Single edits to a minibinder against the putative antitoxin YwqK

The surface covered by the binder is formed mainly by β-strands and their connecting loops in YwqK, a putative bacterial antitoxin. It mixes exposed aromatic and aliphatic side chains with charged ones. The starting design, a 68-residue minibinder, lay across it with an N-terminal loop and two helices. All structures and effects on binding described here were predicted by computation, and none was measured.

Target sequence: MFIKPKKERSKPKPKHSKQNIPKPHPDDPKYVRTKQMAQIGLDKLSRDYVIEHKKLTFLSWDYVTEHGKEFGYELWWDPCDGWFIYDNEEDVNYTGLMYELHEDCSLMYYAYIQDGLEEGVEVNFYPSGKLKSYSIYHKRKNIEIYYEWYENGKIKMHFDDKLKRWFHLDEEGYMLKKAERK

Starting binder sequence: MKKPHPYADVLSEVRGKVFDAIMDGEIKDEKLAKVIDLILKEYMKDESEDFEKAVEEIAKKVLKELKK

Predicted starting complex, target first:
């Protein structure tokens, strides 16, 4: 039996510094896509903007660790079907809040699980405590909306099924070329 | 039992590679409903200690299945 660290964890906050980013060269083919991305409101996809304007709220470390169950210690998954189950050898599907912690015990993510499958909101954090991603699931599938940001808050990846809009960007805000991503 | 890499970190990277393939037209967007389920299933099988290898192997198997 492993002793799990619980409660009274303080999350270290590494110092965040801003750096000047060189402006893109206008004749680079990547800059053509940047103009198109500006037309879709790239500034309205930054982490701070989305949190404020979508009025996103988050569960605290204390609430999540008190009411949730930790994957890898209290929860597992069924090897055959991939359902999240209790770690009690009866393979009972879990309903509730699931989470994991970073090595420094800061919150890595939490997700709502209904009858073994992701249902509702999943939130991920960098070790710094900054929001990394925000997802909405319906029965593990049918992702309606997905946001992922770099630690500096610039949008990295976005999917909106209703708007049929998705893209994947580098840290300068340019669309990634297929060969350079792999 | 503990996996070499956290589920959330692997999911994030593999999801990005799969969405890239969808955006590039290699995968039909109607396959999106299967993506998370397939990533989880391949994650459960993978035992690679190197994170980048784990992501590459899982993504390769997921993409192969999605292209059928």
């Amino acid at each position: 039996m492993f002793i799990k660290p619980k409660k009274e964890r303080s999350k270290p906050k590494p110092k965040h510094s801003k750096q000047n980013i060189p402006k893109p060269h206008p004749d680079d083919p990547k800059y053509v896509r940047t103009k198109q991305m500006a037309q879709i409101g790239l500034d309205k996809l930054s982490r701070d903007y989305v949190i404020e304007h979508k009025k996103l709220t988050f569960l605290s470390w204390d609430y999540v660790t008190e009411h949730g169950k930790e994957f890898g210690y209290e929860l597992w998954w069924d090897p055959c079907d991939g359902w999240f189950i209790y770690d009690n050898e009866e393979d009972v599907n879990y309903t509730g809040l699931m989470y994991e912690l970073h090595e420094d015990c800061s919150l890595m993510y939490y997700a709502y699980i209904q009858d073994g499958l992701e249902e509702g909101v999943e939130v991920n954090f960098y070790p710094s405590g900054k929001l990394k991603s925000y997802s909405i699931y319906h029965k593990r599938k049918n992702i309606e909306i997905y946001y992922e940001w770099y630690e500096n808050g610039k949008i990295k990846m976005h999917f909106d099924d209703k708007l049929k809009r998705w893209f994947h960007l580098d840290e300068e805000g340019y669309m990634l070329k297929k060969a350079e991503r792999k | 039992m503990k996996k070499p890499h956290p589920y959330a970190d692997v999911l994030s990277e593999v999801r990005g590679k799969v969405f890239d393939a969808i955006m590039d037209g290699e995968i039909k967007d109607e396959k999106l409903a299967k993506v998370i389920d397939l990533i989880l299933k391949e994650y459960m099988k993978d035992e690679s200690e190197d994170f980048e290898k784990a992501v590459e192997e899982i993504a390769k198997k997921v993409l192969k299945e999605l292209k059928k």

Each variant carried one edit and was compared with the current lead, initially the starting design. Edits always refer to the binder, and residues are numbered along their own chains.

1. A8M, early in the first helix, was computed to be favorable. Ala8 had rested against target Tyr109, whereas methionine also reached Glu122 and Asn124. The binder settled into a different position, with the backbone at residues 7 and 8 hydrogen bonded to target Glu100, Tyr7 against target Phe71 and Asp9 against target Met108. Polar links to target Glu118, Glu148 and Lys156 were given up. The long, flexible side chain probably filled space that alanine left empty, although the repositioning may have contributed as well. The variant became the current lead.

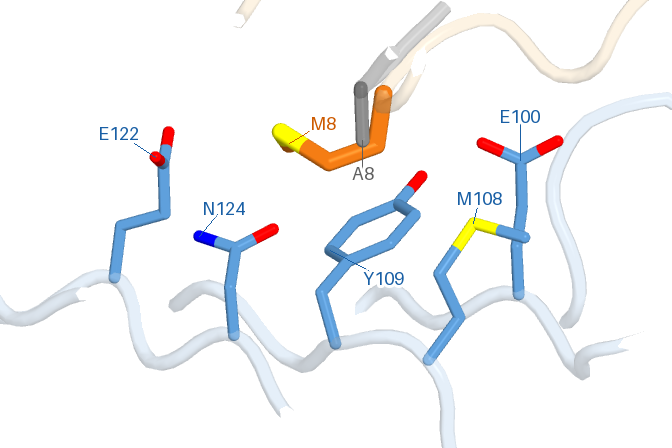
A8M near target Glu100, Met108, Tyr109, Glu122 and Asn124, with the old side chain in gray, the new one in orange and target residues in blue. Here and below, any dashes link polar atoms that lie close in one sampled model; some don't hold up in repeat predictions, and the text doesn't count them.

2. M44P, in the second helix, ranked far lower than the current lead. Met44 had lain against target Phe71 and Trp77, rings well suited to a pliable, nonpolar side chain. With proline, the binder could not be placed reliably. Proline lacks the amide hydrogen used in helical hydrogen bonding, so distortion of the helix may have added to the loss of packing.

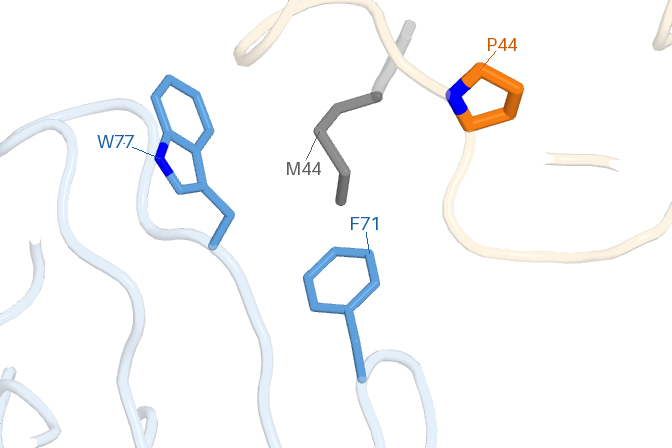
M44P laid onto the earlier design's pose, with target Phe71 and Trp77.

3. L40A, one turn earlier in that helix, was markedly inferior by the score. Leucine had touched both Trp77 and Phe84 of the target, and alanine kept only Trp77. Because alanine is readily accommodated in helices, the likelier cause was a shortage of nonpolar bulk against these rings.

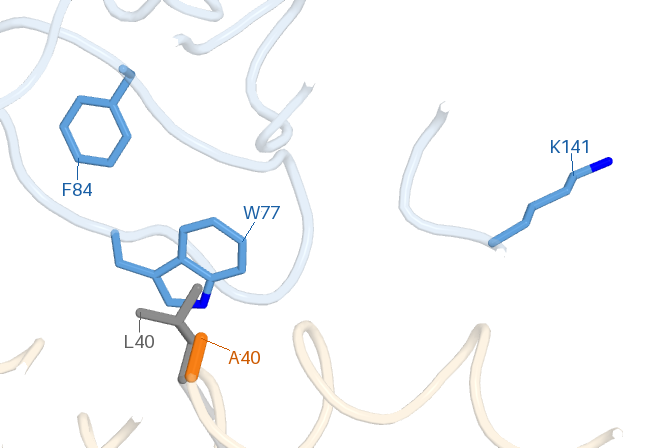
L40A beside target Trp77, Phe84 and Lys141.

4. With D9E, in the first helix, the design ranked higher. Both aspartate and glutamate lay against target Met108, so the contacts did not account for the gain. Glutamate keeps the charge while adding a methylene group and a greater preference for helices, either of which might have helped. The current lead now carried A8M and D9E.

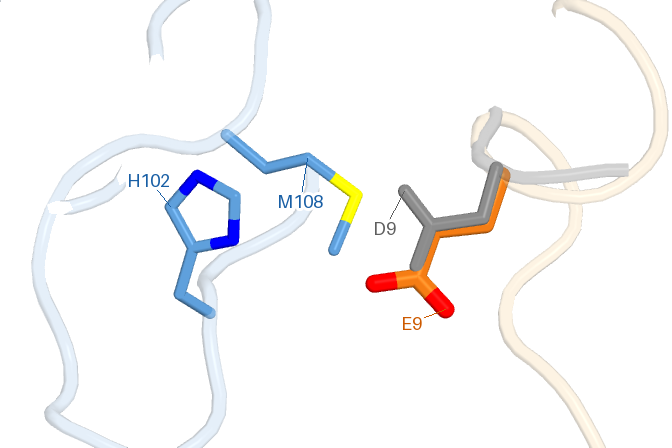
D9E with target His102 and Met108.

5. L32D, in the second helix, was computed to be unfavorable. Leu32 had sat against target Phe159. Aspartate left that ring, instead hydrogen bonding with target Asn142 and the backbone of Ile143 and forming a salt bridge with Arg181. Binder Phe19 gained target Trp166, but it and Arg15 lost target Ile143, and the bridge from binder Asp29 to target Lys164 disappeared. The new polar bonds apparently did not repay the lost nonpolar packing and the cost of drawing a carboxylate out of water.

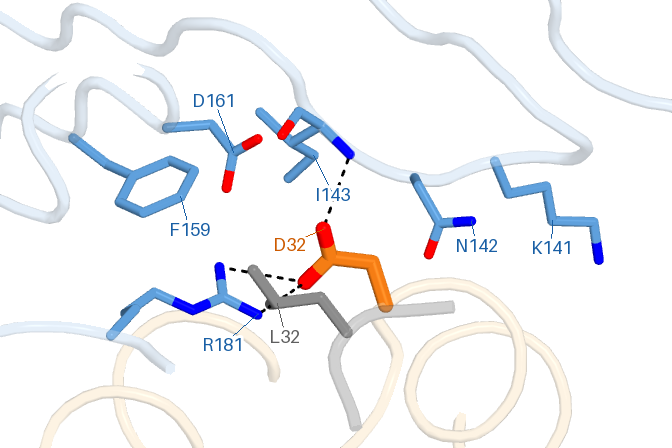
L32D among target Asn142, Ile143, Phe159, Asp161 and Arg181.

6. I22V, late in the first helix, left the ranking essentially unchanged. Valine met target Trp166 as isoleucine had, suggesting that a slightly smaller hydrophobic side chain was enough for this ring. Binder Arg15 lost its contact with target Ile143 at no evident cost. The edit was not carried forward.

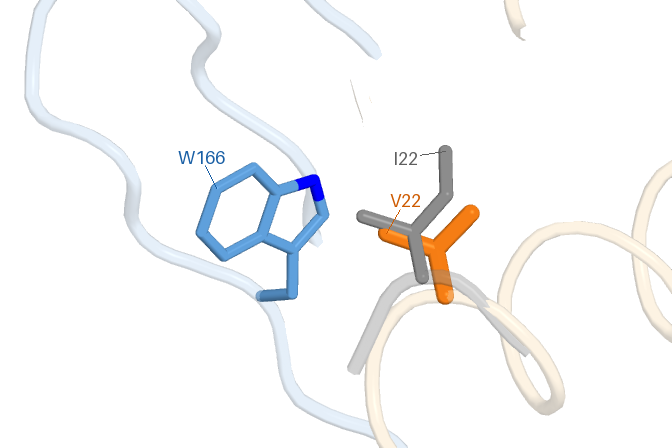
I22V next to target Trp166.

7. The variant with D20G, in the first helix, was inferior by the score. Asp20 had lain against target His168 and hydrogen bonded to it, while glycine made only a marginal approach to target Arg181. Elsewhere, binder Asp37 gained a salt bridge with target Arg140, and Arg15 left target Ile143. The missing histidine interaction was the most plausible cause, since the Ile143 contact had also been lost in the neutral I22V variant.

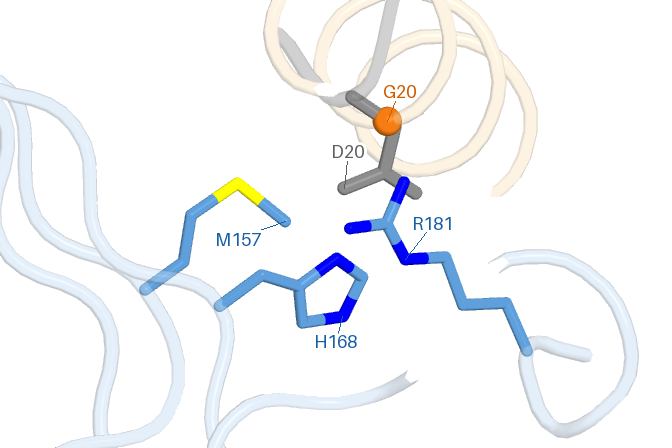
D20G with target Met157, His168 and Arg181.

8. I22E was computed to be strongly unfavorable. Unlike isoleucine, glutamate held no lasting contact with target Trp166 or any other target residue. Binder Phe19 and Asp20 moved against the tryptophan, but Phe19, Met23 and Leu32 lost their respective target partners Met157, Phe167 and Phe159. Read alongside the valine result, this suggested that a charge here unsettled the whole surrounding hydrophobic cluster.

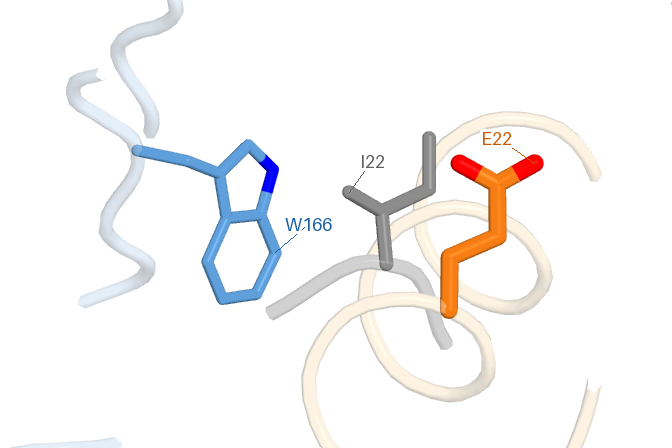
I22E and target Trp166.

9. For R15A, midway along the first helix, the ranking was much lower. Arg15 had formed a salt bridge with target Glu122, hydrogen bonded to Tyr137 and lain along Ile143 and Tyr146. The alanine variant yielded no dependable model of the complex. Arginine combines a long aliphatic stem with a charged, hydrogen-bonding tip, and it probably anchored the helix by serving acidic and aromatic neighbors at once.

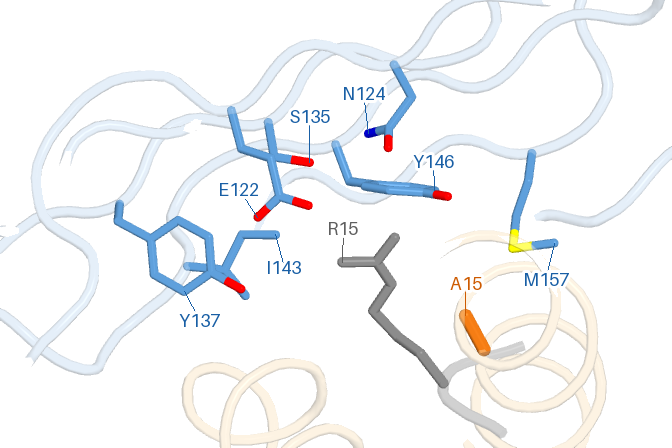
R15A with target residues including Glu122, Tyr137, Ile143 and Tyr146.

10. M1R, at the start of the N-terminal loop, was far inferior by the score. Met1 had rested on target Trp76, but arginine found no consistent partner. The backbone hydrogen bond from binder Met8 to target Glu100 was lost too, as were the contacts of binder Lys41 with target Trp77 and binder Met44 with target Trp76. Although arginine can stack on tryptophan, the uncharged methionine seemed better able to hold this end of the interface together.

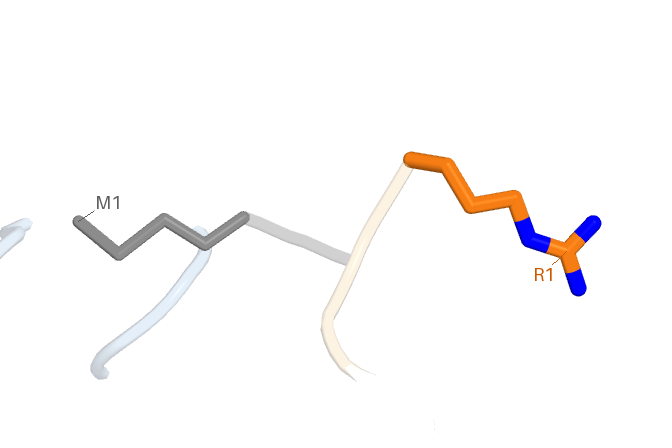
M1R, with the old binder laid onto the new pose and no target residue close enough to be drawn.

11. I22L ranked about level with the current lead. Leucine lay against target Phe159 in place of Trp166, exchanging one aromatic partner for another. Across the residues tried at position 22, hydrophobic character appeared to matter more than exact shape. Isoleucine was retained.

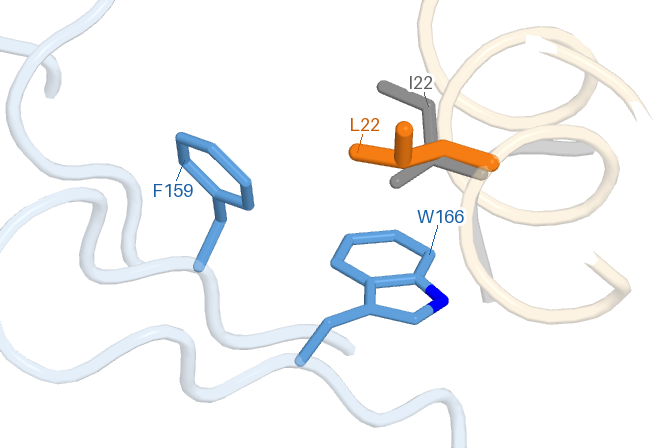
I22L with target Phe159 and Trp166.

12. P6E, in the loop just before the first helix, was computed to be highly unfavorable. Glutamate kept proline's contact with target Met108 but brought a negative charge close to target Glu100. Binder Tyr7 lost its backbone hydrogen bond to that residue, and the Asp29 bridge to target Lys164 also broke. New contacts with Lys18 and Ile21, near the target's N-terminus, did not compensate. Charge repulsion was a likely cause, perhaps compounded by the loss of proline's rigidity.

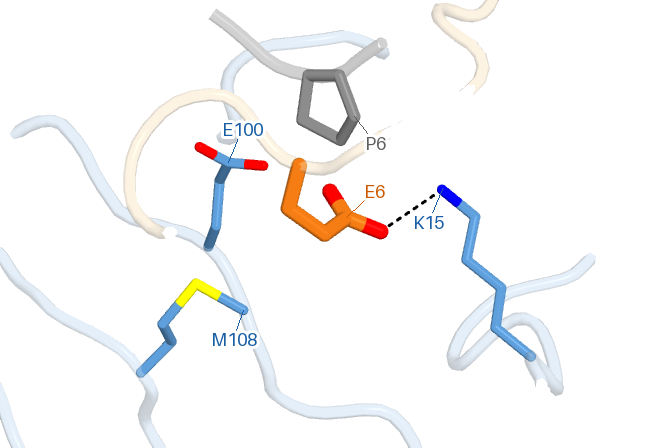
P6E near target Lys15, Glu100 and Met108.

13. The I36L variant, edited in the second helix, ranked far lower. Isoleucine had fitted against target Tyr137 and Lys141, whereas leucine touched Tyr137 and Glu118. The binder moved on the surface, its Arg15 and Phe19 parting from target Ile143 and its Asp29 from target Lys164. Since the two side chains are isomers, the result pointed to shape: branching close to the backbone seemed to suit this site, although the same exchange had been neutral at position 22.

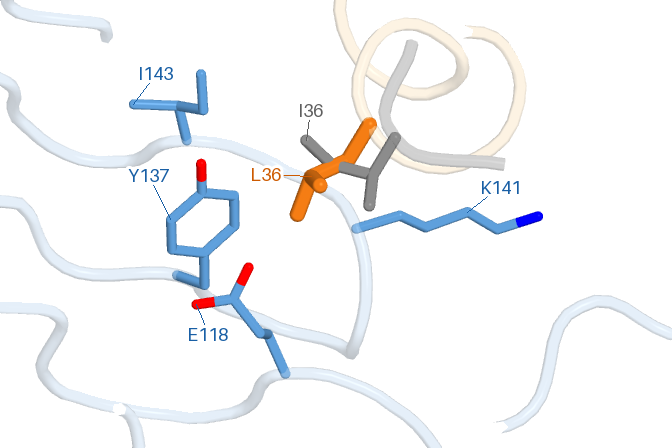
I36L with target Glu118, Tyr137, Lys141 and Ile143.

14. By the score, D20A in the first helix was greatly inferior. Alanine only grazed target His168 and could not replace aspartate's hydrogen bond, and the changes elsewhere matched those of D20G. Alanine favors helices, so backbone flexibility could not explain both results, which implicated the missing carboxylate. The contacts did not reveal why alanine fared worse than glycine.

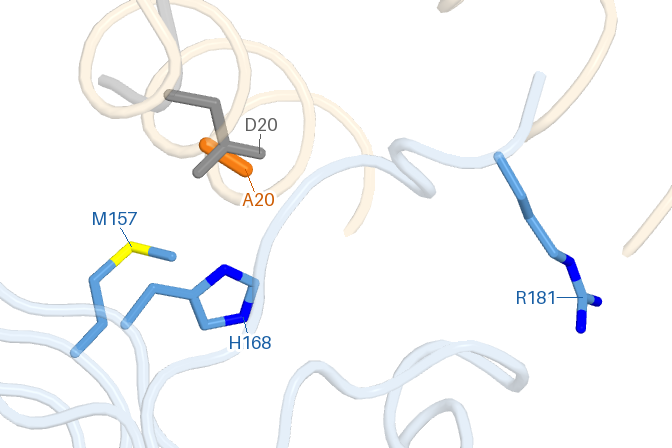
D20A beside target Met157, His168 and Arg181.

15. A large unfavorable effect was computed for A33E, in the second helix. The backbone of Ala33 had hydrogen bonded to target Asn142, a residue that glutamate scarcely reached. The binder was displaced, and its Tyr7 left target Phe71 for Trp77. Both Tyr7 and Met8 lost their backbone bonds to target Glu100, while binder Ser12 and Asp20 recovered links from the starting design, to target Glu148 and Arg181 respectively. A larger, charged side chain probably prevented the close approach that alanine allowed.

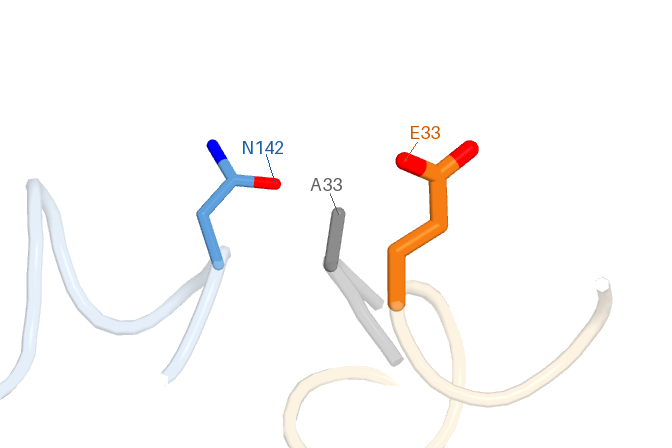
A33E next to target Asn142.

16. L11P, in the first helix, ranked well below the current lead, by a large margin. Leu11 had made only faint contact with target Glu122, yet the proline variant had no reliably predicted placement. With so little direct contact to lose, the likely explanation was damage to the binder's own structure, in the helix that presents Met8 and Arg15.

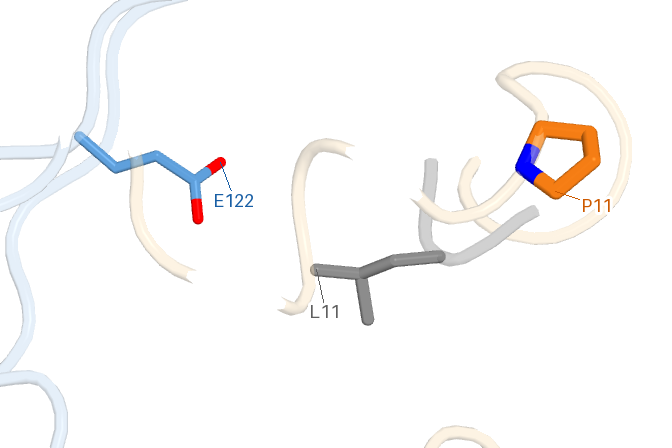
L11P laid onto the earlier design's pose, with target Glu122.

17. D37N, in the second helix, was inferior by the score. Asp37 had lain against target Lys141 and formed a salt bridge with it, whereas asparagine merely brushed target Trp77 and Gly82. Binder Arg15 also lost its packing with target Ile143 and Tyr146, and Asp29 its bridge to target Lys164. Asparagine is nearly the same size as aspartate, so the missing negative charge was the probable cause.

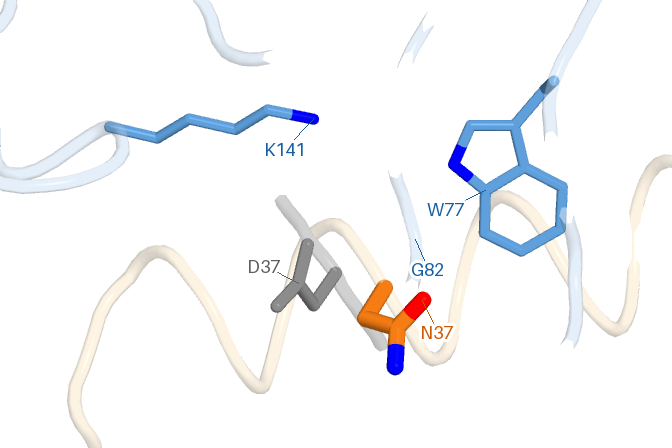
D37N with target Trp77, Gly82 and Lys141.

The best design overall carried A8M and D9E. It ranked far higher than the starting design, and its interface was predicted with confidence.

Final binder sequence: MKKPHPYMEVLSEVRGKVFDAIMDGEIKDEKLAKVIDLILKEYMKDESEDFEKAVEEIAKKVLKELKK

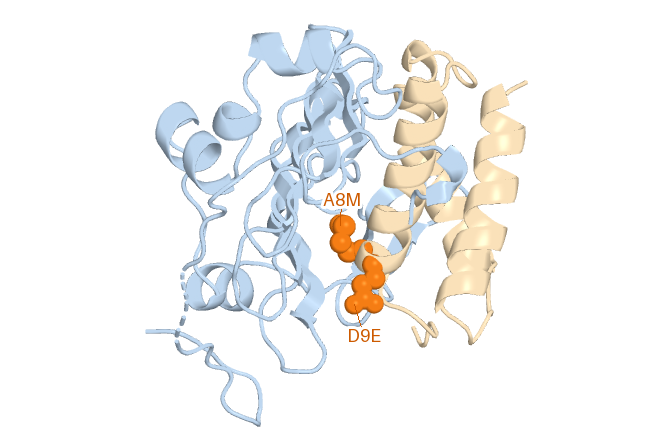
The final complex, with the target in pale blue, the binder in pale orange and the side chains that differ from the start as orange spheres.

For this target, the predictions favored nonpolar binder side chains against the exposed aromatic residues: Met1 at target Trp76, Met8 reaching across Tyr109 toward Glu122 and Asn124, Leu32 at Phe159, and Leu40 and Met44 around Trp77. Position 22, near target Trp166, accepted isoleucine, valine or leucine, while position 36, at target Tyr137, preferred isoleucine to leucine. Binder Phe19 and Met23 completed the modelled hydrophobic cluster but were not varied.

Charged binder residues were favored where they had a suitable target partner: Arg15 with Glu122 and Tyr137, Asp20 with His168, and Asp37 with Lys141. Glutamate was preferred to aspartate at position 9, and alanine to glutamate at position 33, where the backbone met target Asn142. The predictions argued against the charged replacements tried at nonpolar positions 1, 22 and 32, an acid at position 6 beside target Glu100, shortened side chains at 15, 20 and 40, and proline at helical positions 11 and 44.